# Nanobody replacements at the CheW interface

Target, chemotaxis protein CheW: MSEAVEQVTKHIVFKLDTEYYGIPVESVGSIERVQKITRVPNTKPYMKGVMNLRGIITPIIDLRKKFGLESIDFDDQTRILIVQLQDMTVGFIVDEANDVIDLGSSTIEPPPEAFNSTHVDYIKGVTKENNRLIVLLDLEKVLHEEEELASNQS

Starting nanobody (VHH), numbered sequentially along the chain: EVQLVESGGGLVQAGGSLRLSCAASGFTFDSYVDYWYRQAPGKQRVVVASIRSDGETDYSNSVKGRFTISRDNAKNTVYLQMNSLKPEDTAVYYCARVELYGYRVSQHWGQGTQVTVSS

Predicted starting complex, target first:
């Protein structure tokens, strides 16, 4: 027997290339316009660098590169999502971030088996909202540290 | 962890020069950026200049052309050469190192050194 409580959660919807993605709003501390990002040597290709956000230094990743997409030049729609997960704070560069939606837990479906994406391991589910497919990210998988810690730890 | 100690601050007349030093010691990762910040009285601490572990530099617009950041790797020391000083450069100057390891950032600060530029 199942005792399910329908929970409605708000999600930030953002765009990379032609696809829409969602993450829980409580995981997002702020949405910023692009500011000066300082490249840090000896980091993964998707690590854009660090940004000084009102005195707090925040690592910024190029989410397109993390997902195996080609990077693009920044424009006036580009946003940085300041994502907080446990004790980590990381900025995600995204193409656009203009929307917040309400999702019921029952509307979330597993990704289709035929879903062909280089970042399928980062996906916890999909949902449809206003005739668009929204790919829900598993932030713990996106920010998984084990392979990121292989470099020069001592 | 890395420890940072500044020196070289003082009182100087407008148009003069000072050289600040920041000696680094202790363990550090190879993915880092060194900064000089400054904090004027009643104002927030702001970035003045940066130098990455590979030697590339950057400057705030207010000091570009007048200040030069550099590093001597043999001495583990970062410098800020400040020329053509103005009264608005009066501040406590801090060196800082930002290390990036995986998705984590750690930031280390020196104690600060006072620079006072008199007219």

All structures and binding outcomes here are computed predictions, not measurements.

## 1. V98Y

V98, in the binder's CDR3, rests against I57 on a target strand. The replacement being evaluated is V98Y, and the mutant is predicted to bind more loosely than the parent sequence, meaning the best design so far. Tyrosine still touches I57 but finds no new partner, so its bulk probably costs room for no return.

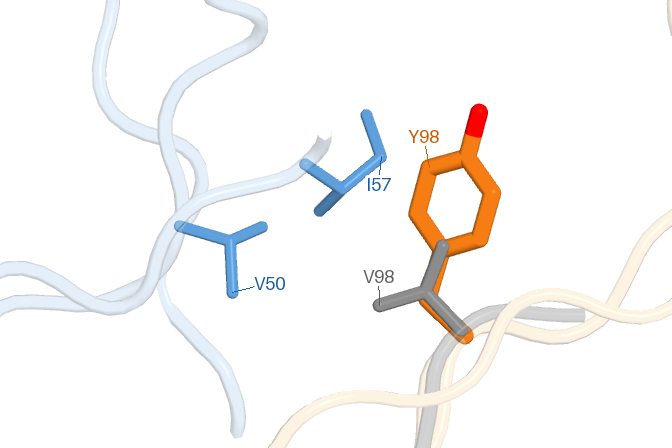
V98Y beside target V50 and I57, with the old side chain gray, the new one orange and target residues blue. Here and below, any dashes link polar atoms that lie close in one sampled model; some don't hold up in repeat predictions, and the text doesn't count them.

## 2. Y103L

Binder Y103, in CDR3, hydrogen-bonds to target Y46 and K66 and nestles among Y46, M47, I61, V90 and L143. It would seem that Y103L leaves predicted affinity lower. Leucine reaches only target L143 and E146, and binder R104 leaves target M88. New polar contacts from binder Y101 and R104 apparently cannot make up for the missing ring.

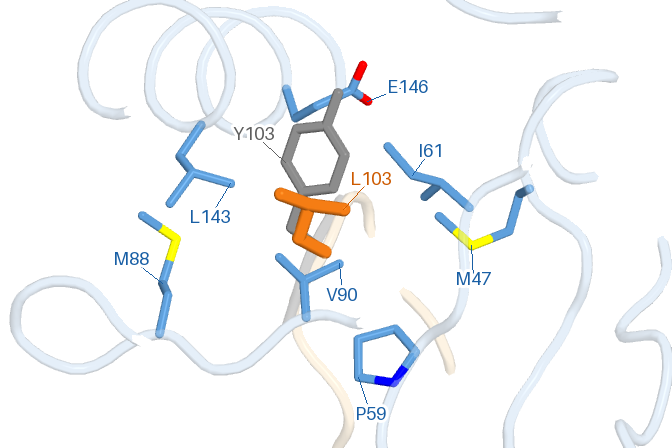
Y103L among target M47, P59, I61, M88, V90, L143 and E146.

## 3. L100Y

CDR3 residue L100 sits among target V40, T43, M47 and P59. In silico, the L100Y mutant's affinity falls far below that of the parent sequence. No reliable bound arrangement emerges, so one can only infer that tyrosine is too large or too polar for this mostly hydrophobic pocket.

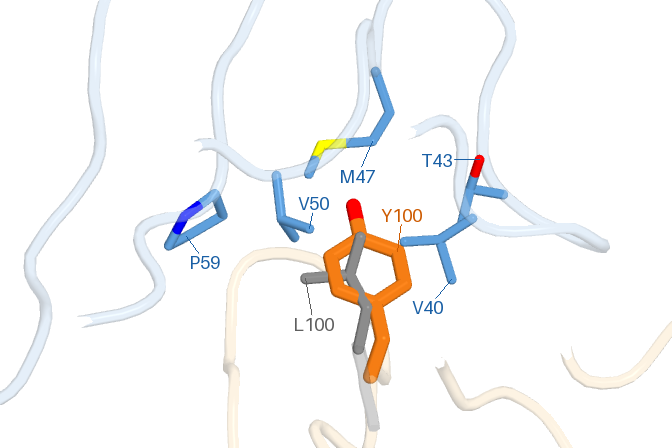
L100Y with target V40, T43, M47, V50 and P59.

## 4. L100F

Phenylalanine puts a ring without a hydroxyl where binder L100 meets target V40, T43, M47 and P59. When L100F is introduced, predicted binding declines sharply. The complex is again uncertain, but the result points to ring size or shape more than polarity.

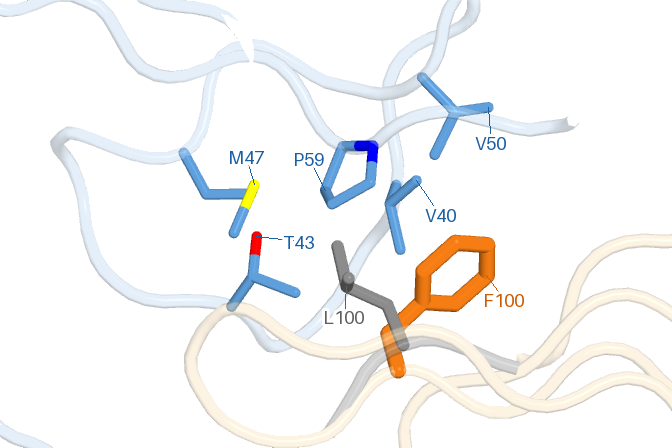
L100F with target V40, T43, M47, V50 and P59.

## 5. D58E

D58, in CDR2, lies against target K36 and forms a salt bridge with it. Introduced into this binder, D58E has essentially no effect on predicted binding. Glutamate keeps the bridge, suggesting that the flexible lysine accommodates either length of acid. The parent sequence retains D58.

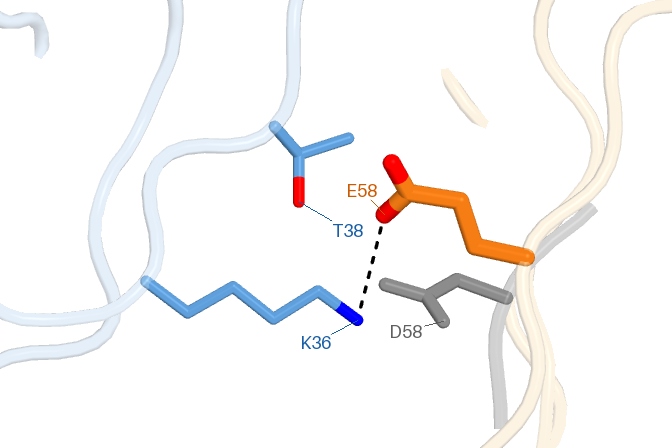
D58E near target K36 and T38.

## 6. Y103F

Binder Y103 makes hydrogen bonds to target Y46 and K66 while its ring occupies a hydrophobic patch. Here Y103F is under evaluation, and the mutant is predicted to bind about as tightly as the parent sequence. Those bonds disappear, but the ring keeps its neighbors and the residue gains packing and a backbone hydrogen bond with target E145. Taken with Y103L, this suggests the ring matters more than the hydroxyl. Y103 stays.

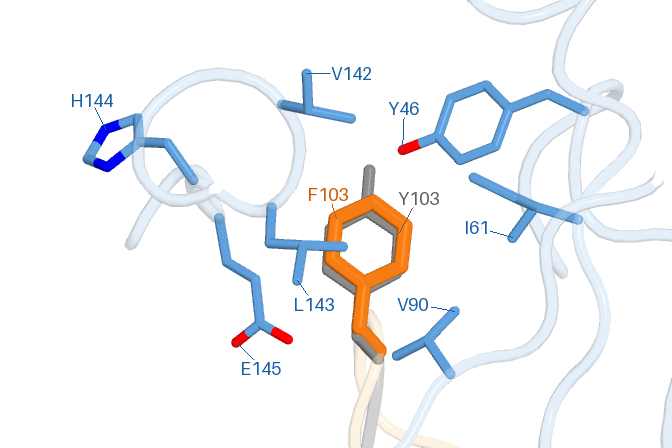
Y103F among target Y46, I61, V90, L143 and E145.

## 7. V105Y

V105, in CDR3, leans on target I57 and P59. V105Y appears to leave modelled affinity much lower. The binder cannot be placed with confidence; plausibly, a valine lying close against this strand leaves no space for a ring.

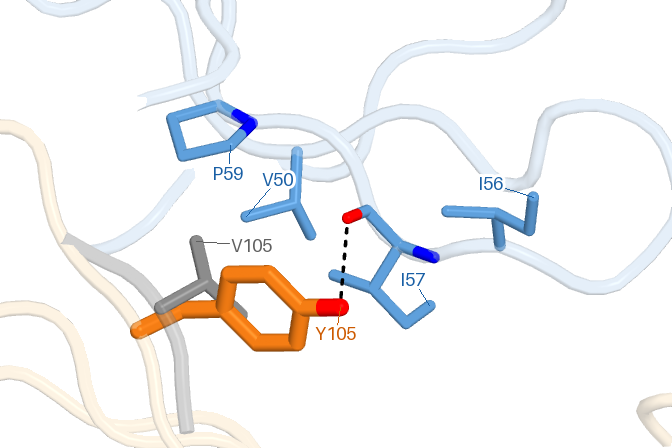
V105Y with target V50, I56, I57 and P59.

## 8. S53Y

CDR2 residue S53 only grazes target P41 and N42. The S53Y mutant's computed affinity declines relative to the parent sequence. Tyrosine engages that loop no further, while binder D30 gains a hydrogen bond to target N42 and binder S31 loses its packing there. These small shifts don't explain the decline.

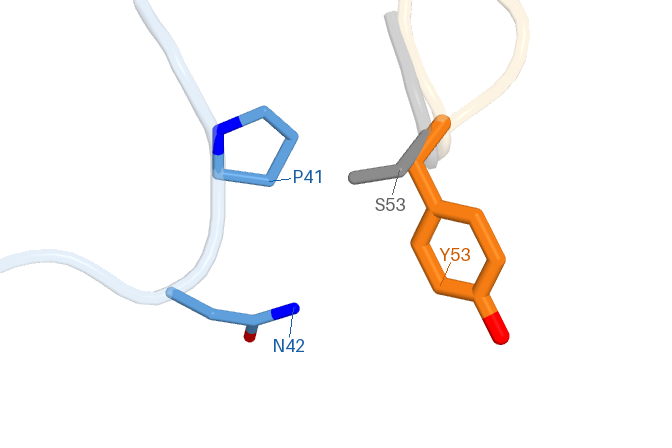
S53Y near target P41 and N42.

## 9. L100W

Tryptophan brings the largest side chain to binder L100's place among target V40, T43, M47 and P59. When L100W enters the parent sequence, predicted binding drops steeply, and no trustworthy complex results. Tyrosine, phenylalanine and tryptophan all behave alike, suggesting a pocket sized for a smaller, aliphatic residue.

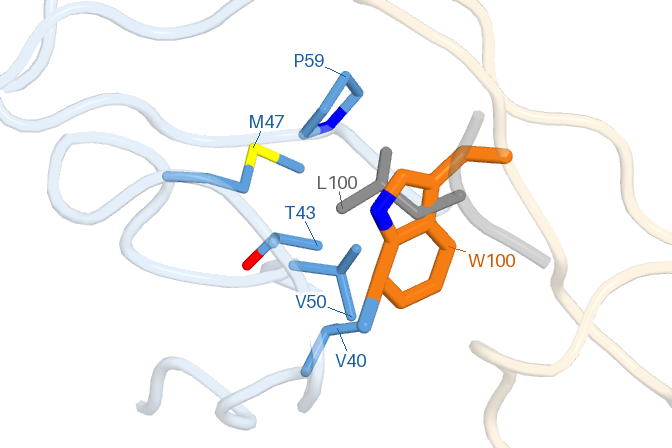
L100W with target V40, T43, M47, V50 and P59.

## 10. S31D

S31, in CDR1, hydrogen-bonds to the backbone of target P41 and N42 and rests against N42. In this binder, S31D impairs predicted binding. Aspartate touches both residues and hydrogen-bonds to N42, but the bonds to the target backbone vanish, as does binder D30's hold on N42. A likely reason is that serine can donate a hydrogen bond, whereas a carboxylate only accepts.

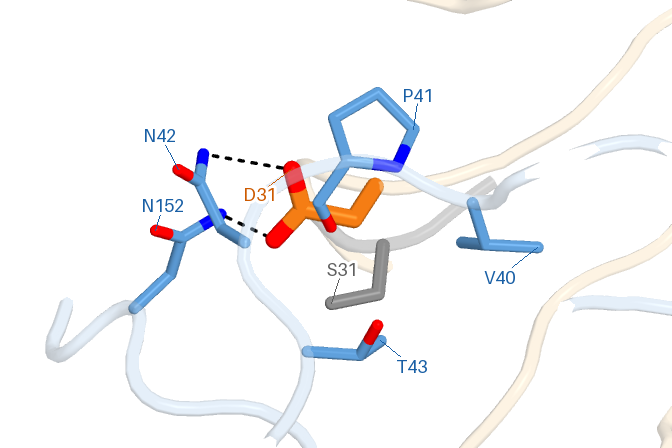
S31D with target V40, P41, N42, T43 and N152.

## 11. D58L

Binder D58 pairs with the positive charge of target K36. The replacement tested is D58L, and the result is a looser predicted binder than the parent sequence. Leucine makes no lasting target contact. Since glutamate is tolerated, losing the negative charge is the probable cause.

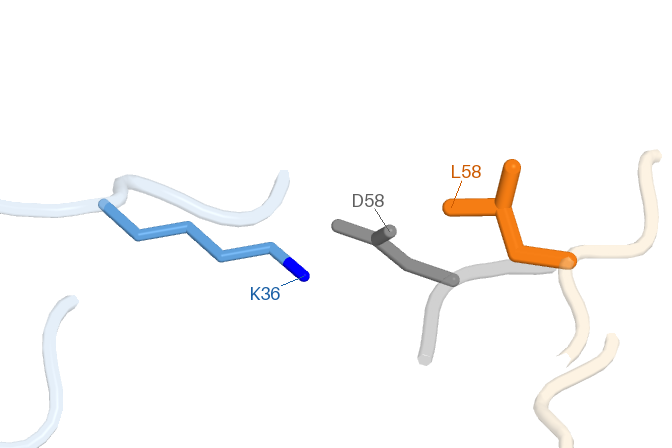
D58L beside target K36.

## 12. E56D

E56, in CDR2, forms a salt bridge with target R39. It would seem that E56D leaves predicted affinity higher. Aspartate makes the same bridge, so the contacts alone don't explain the gain, though a shorter side chain may give up less freedom on binding. E56D joins the parent sequence.

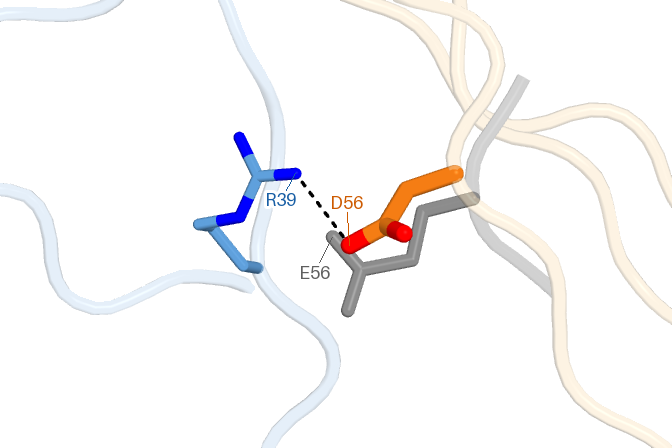
E56D beside target R39.

## 13. R52W

CDR2 residue R52 touches target R39 and P41 and hydrogen-bonds to the R39 backbone, bringing two positive charges close together. In silico, the R52W mutant's affinity declines greatly. Tryptophan removes the repulsion, keeps those contacts and adds target T38, while binder V33 loses T38. Its bulk may be disturbing the neighboring fit.

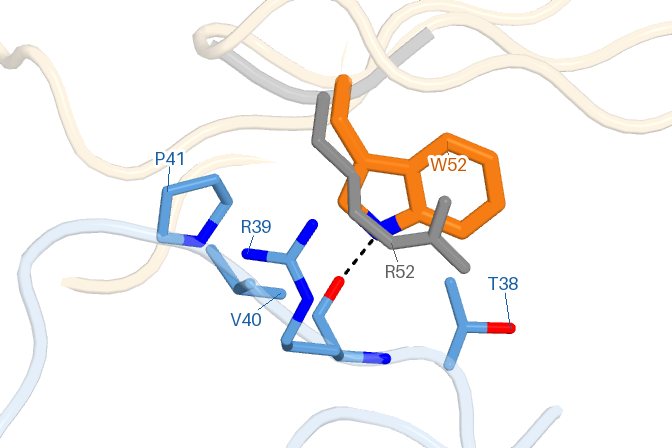
R52W with target T38, R39, V40 and P41.

## 14. R52S

Serine offers a small, neutral alternative to binder R52, which lies against target P41 and the like-charged R39. When R52S is introduced, predicted binding improves. Serine touches only P41, and binder Y103 gains a hydrogen bond to the backbone of target V142. Relieving repulsion without adding bulk is the likely benefit. R52S is carried forward alongside E56D.

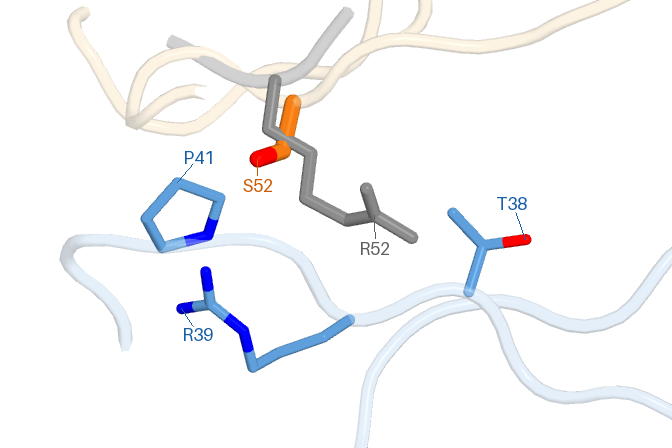
R52S with target T38, R39 and P41.

## 15. S31D with R52S/E56D

In the updated parent sequence, binder S31 still bonds to the backbone of target P41 and N42. Introduced here, S31D again weakens predicted binding. Aspartate trades those bonds for one to N42, and binder D30 loses its N42 contacts as before, so the problem looks local to CDR1.

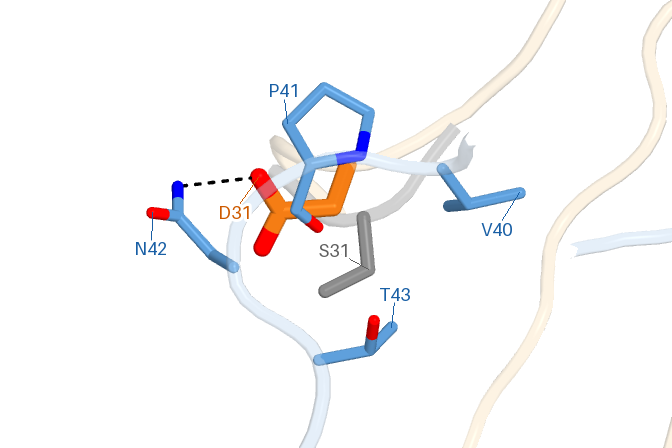
S31D with target V40, P41, N42 and T43.

## 16. S52V

Binder S52 contacts only target P41. This time the replacement is S52V, and the mutant is expected to bind less tightly than the parent sequence. Valine touches both R39 and P41 on the target, and binder Y35 gains a hydrogen bond to target T38. Those additions don't account for the loss; perhaps a branched, nonpolar group suits this partly charged loop less well than serine.

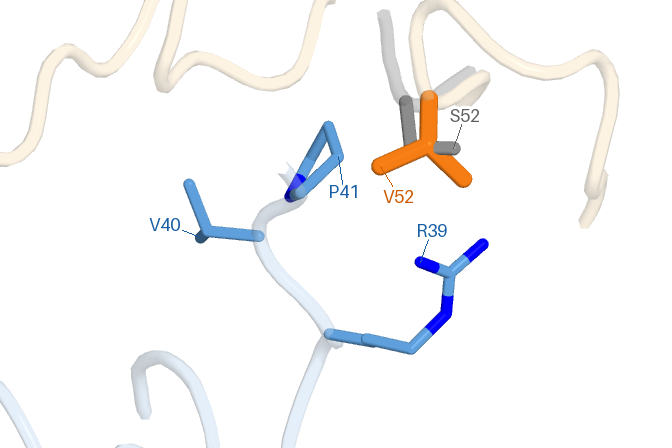
S52V with target R39, V40 and P41.

## 17. Q107Y

Q107, in CDR3, merely brushes target I57. Q107Y appears to leave computed affinity higher. Tyrosine lies against I57 and hydrogen-bonds to its backbone. Binder Y35 also reaches I57, framework Y37 bonds to the backbone of target G55, and framework V47 meets target N52. This broader footprint probably outweighs the packing that binder S31, V33 and S52 lose along target V40 to N42. Q107Y is kept.

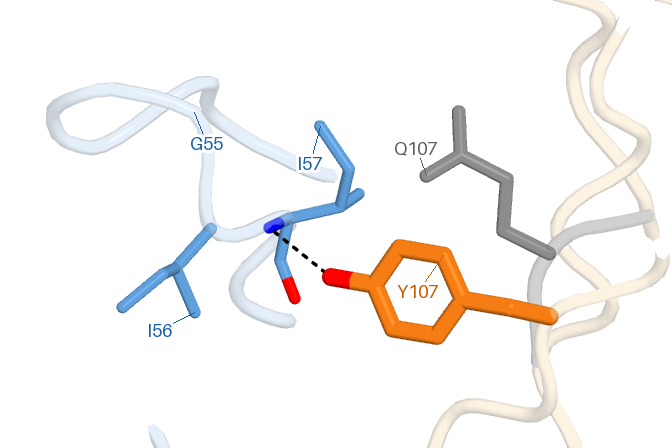
Q107Y with target G55, I56 and I57.

## 18. S31N

Binder S31 retains its hydrogen bonds to the backbone of target P41 and N42. In silico, the S31N mutant's affinity is on par with the parent sequence. Asparagine only skims target V40 and P41. Binder D30 and D54 lose contact with target N42 and P41, respectively, while binder L100 regains target T43. The contacts don't explain the even result, but the contrast with S31D suggests that negative charge hurts more than losing serine's bonds. S31 stays.

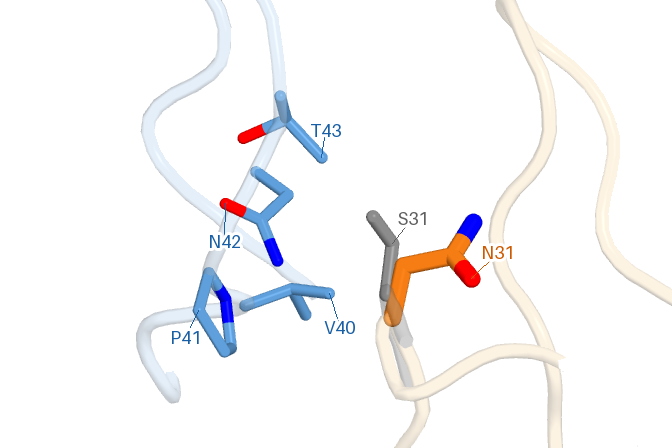
S31N with target V40, P41, N42 and T43.

## What CheW wants from a binder

The best design overall is R52S/E56D/Q107Y, with a confidently modelled interface and far better predicted binding than the starting nanobody.

Final sequence: EVQLVESGGGLVQAGGSLRLSCAASGFTFDSYVDYWYRQAPGKQRVVVASISSDGDTDYSNSVKGRFTISRDNAKNTVYLQMNSLKPEDTAVYYCARVELYGYRVSYHWGQGTQVTVSS

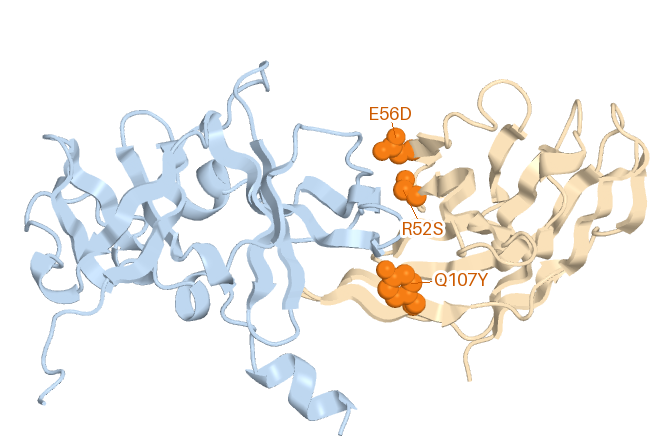
The final complex, with CheW pale blue, the binder pale orange and the R52S/E56D/Q107Y side chains as orange spheres.

The predictions favor a closely fitted hydrophobic CDR3. That means leucine at binder position 100 against target V40, M47 and P59, an aromatic ring at 103 in the patch around target Y46, I61 and L143, and compact valines at 98 and 105. Tyrosine at 107 extends the interface along target I57.

In CDR2, they favor acids facing target K36 and R39, with a small, neutral serine at binder position 52. In the final model, binder D54 pairs with R39, D56 now bridges to K36, and D58 rests against that lysine. In CDR1, position 31 accepts neutral, polar serine or asparagine.

The choices predicted to weaken binding, and so best avoided, are aromatics at binder position 100, tyrosine at 53, 98 or 105, leucine at 58 or 103, aspartate at 31, and arginine, valine or especially tryptophan at 52.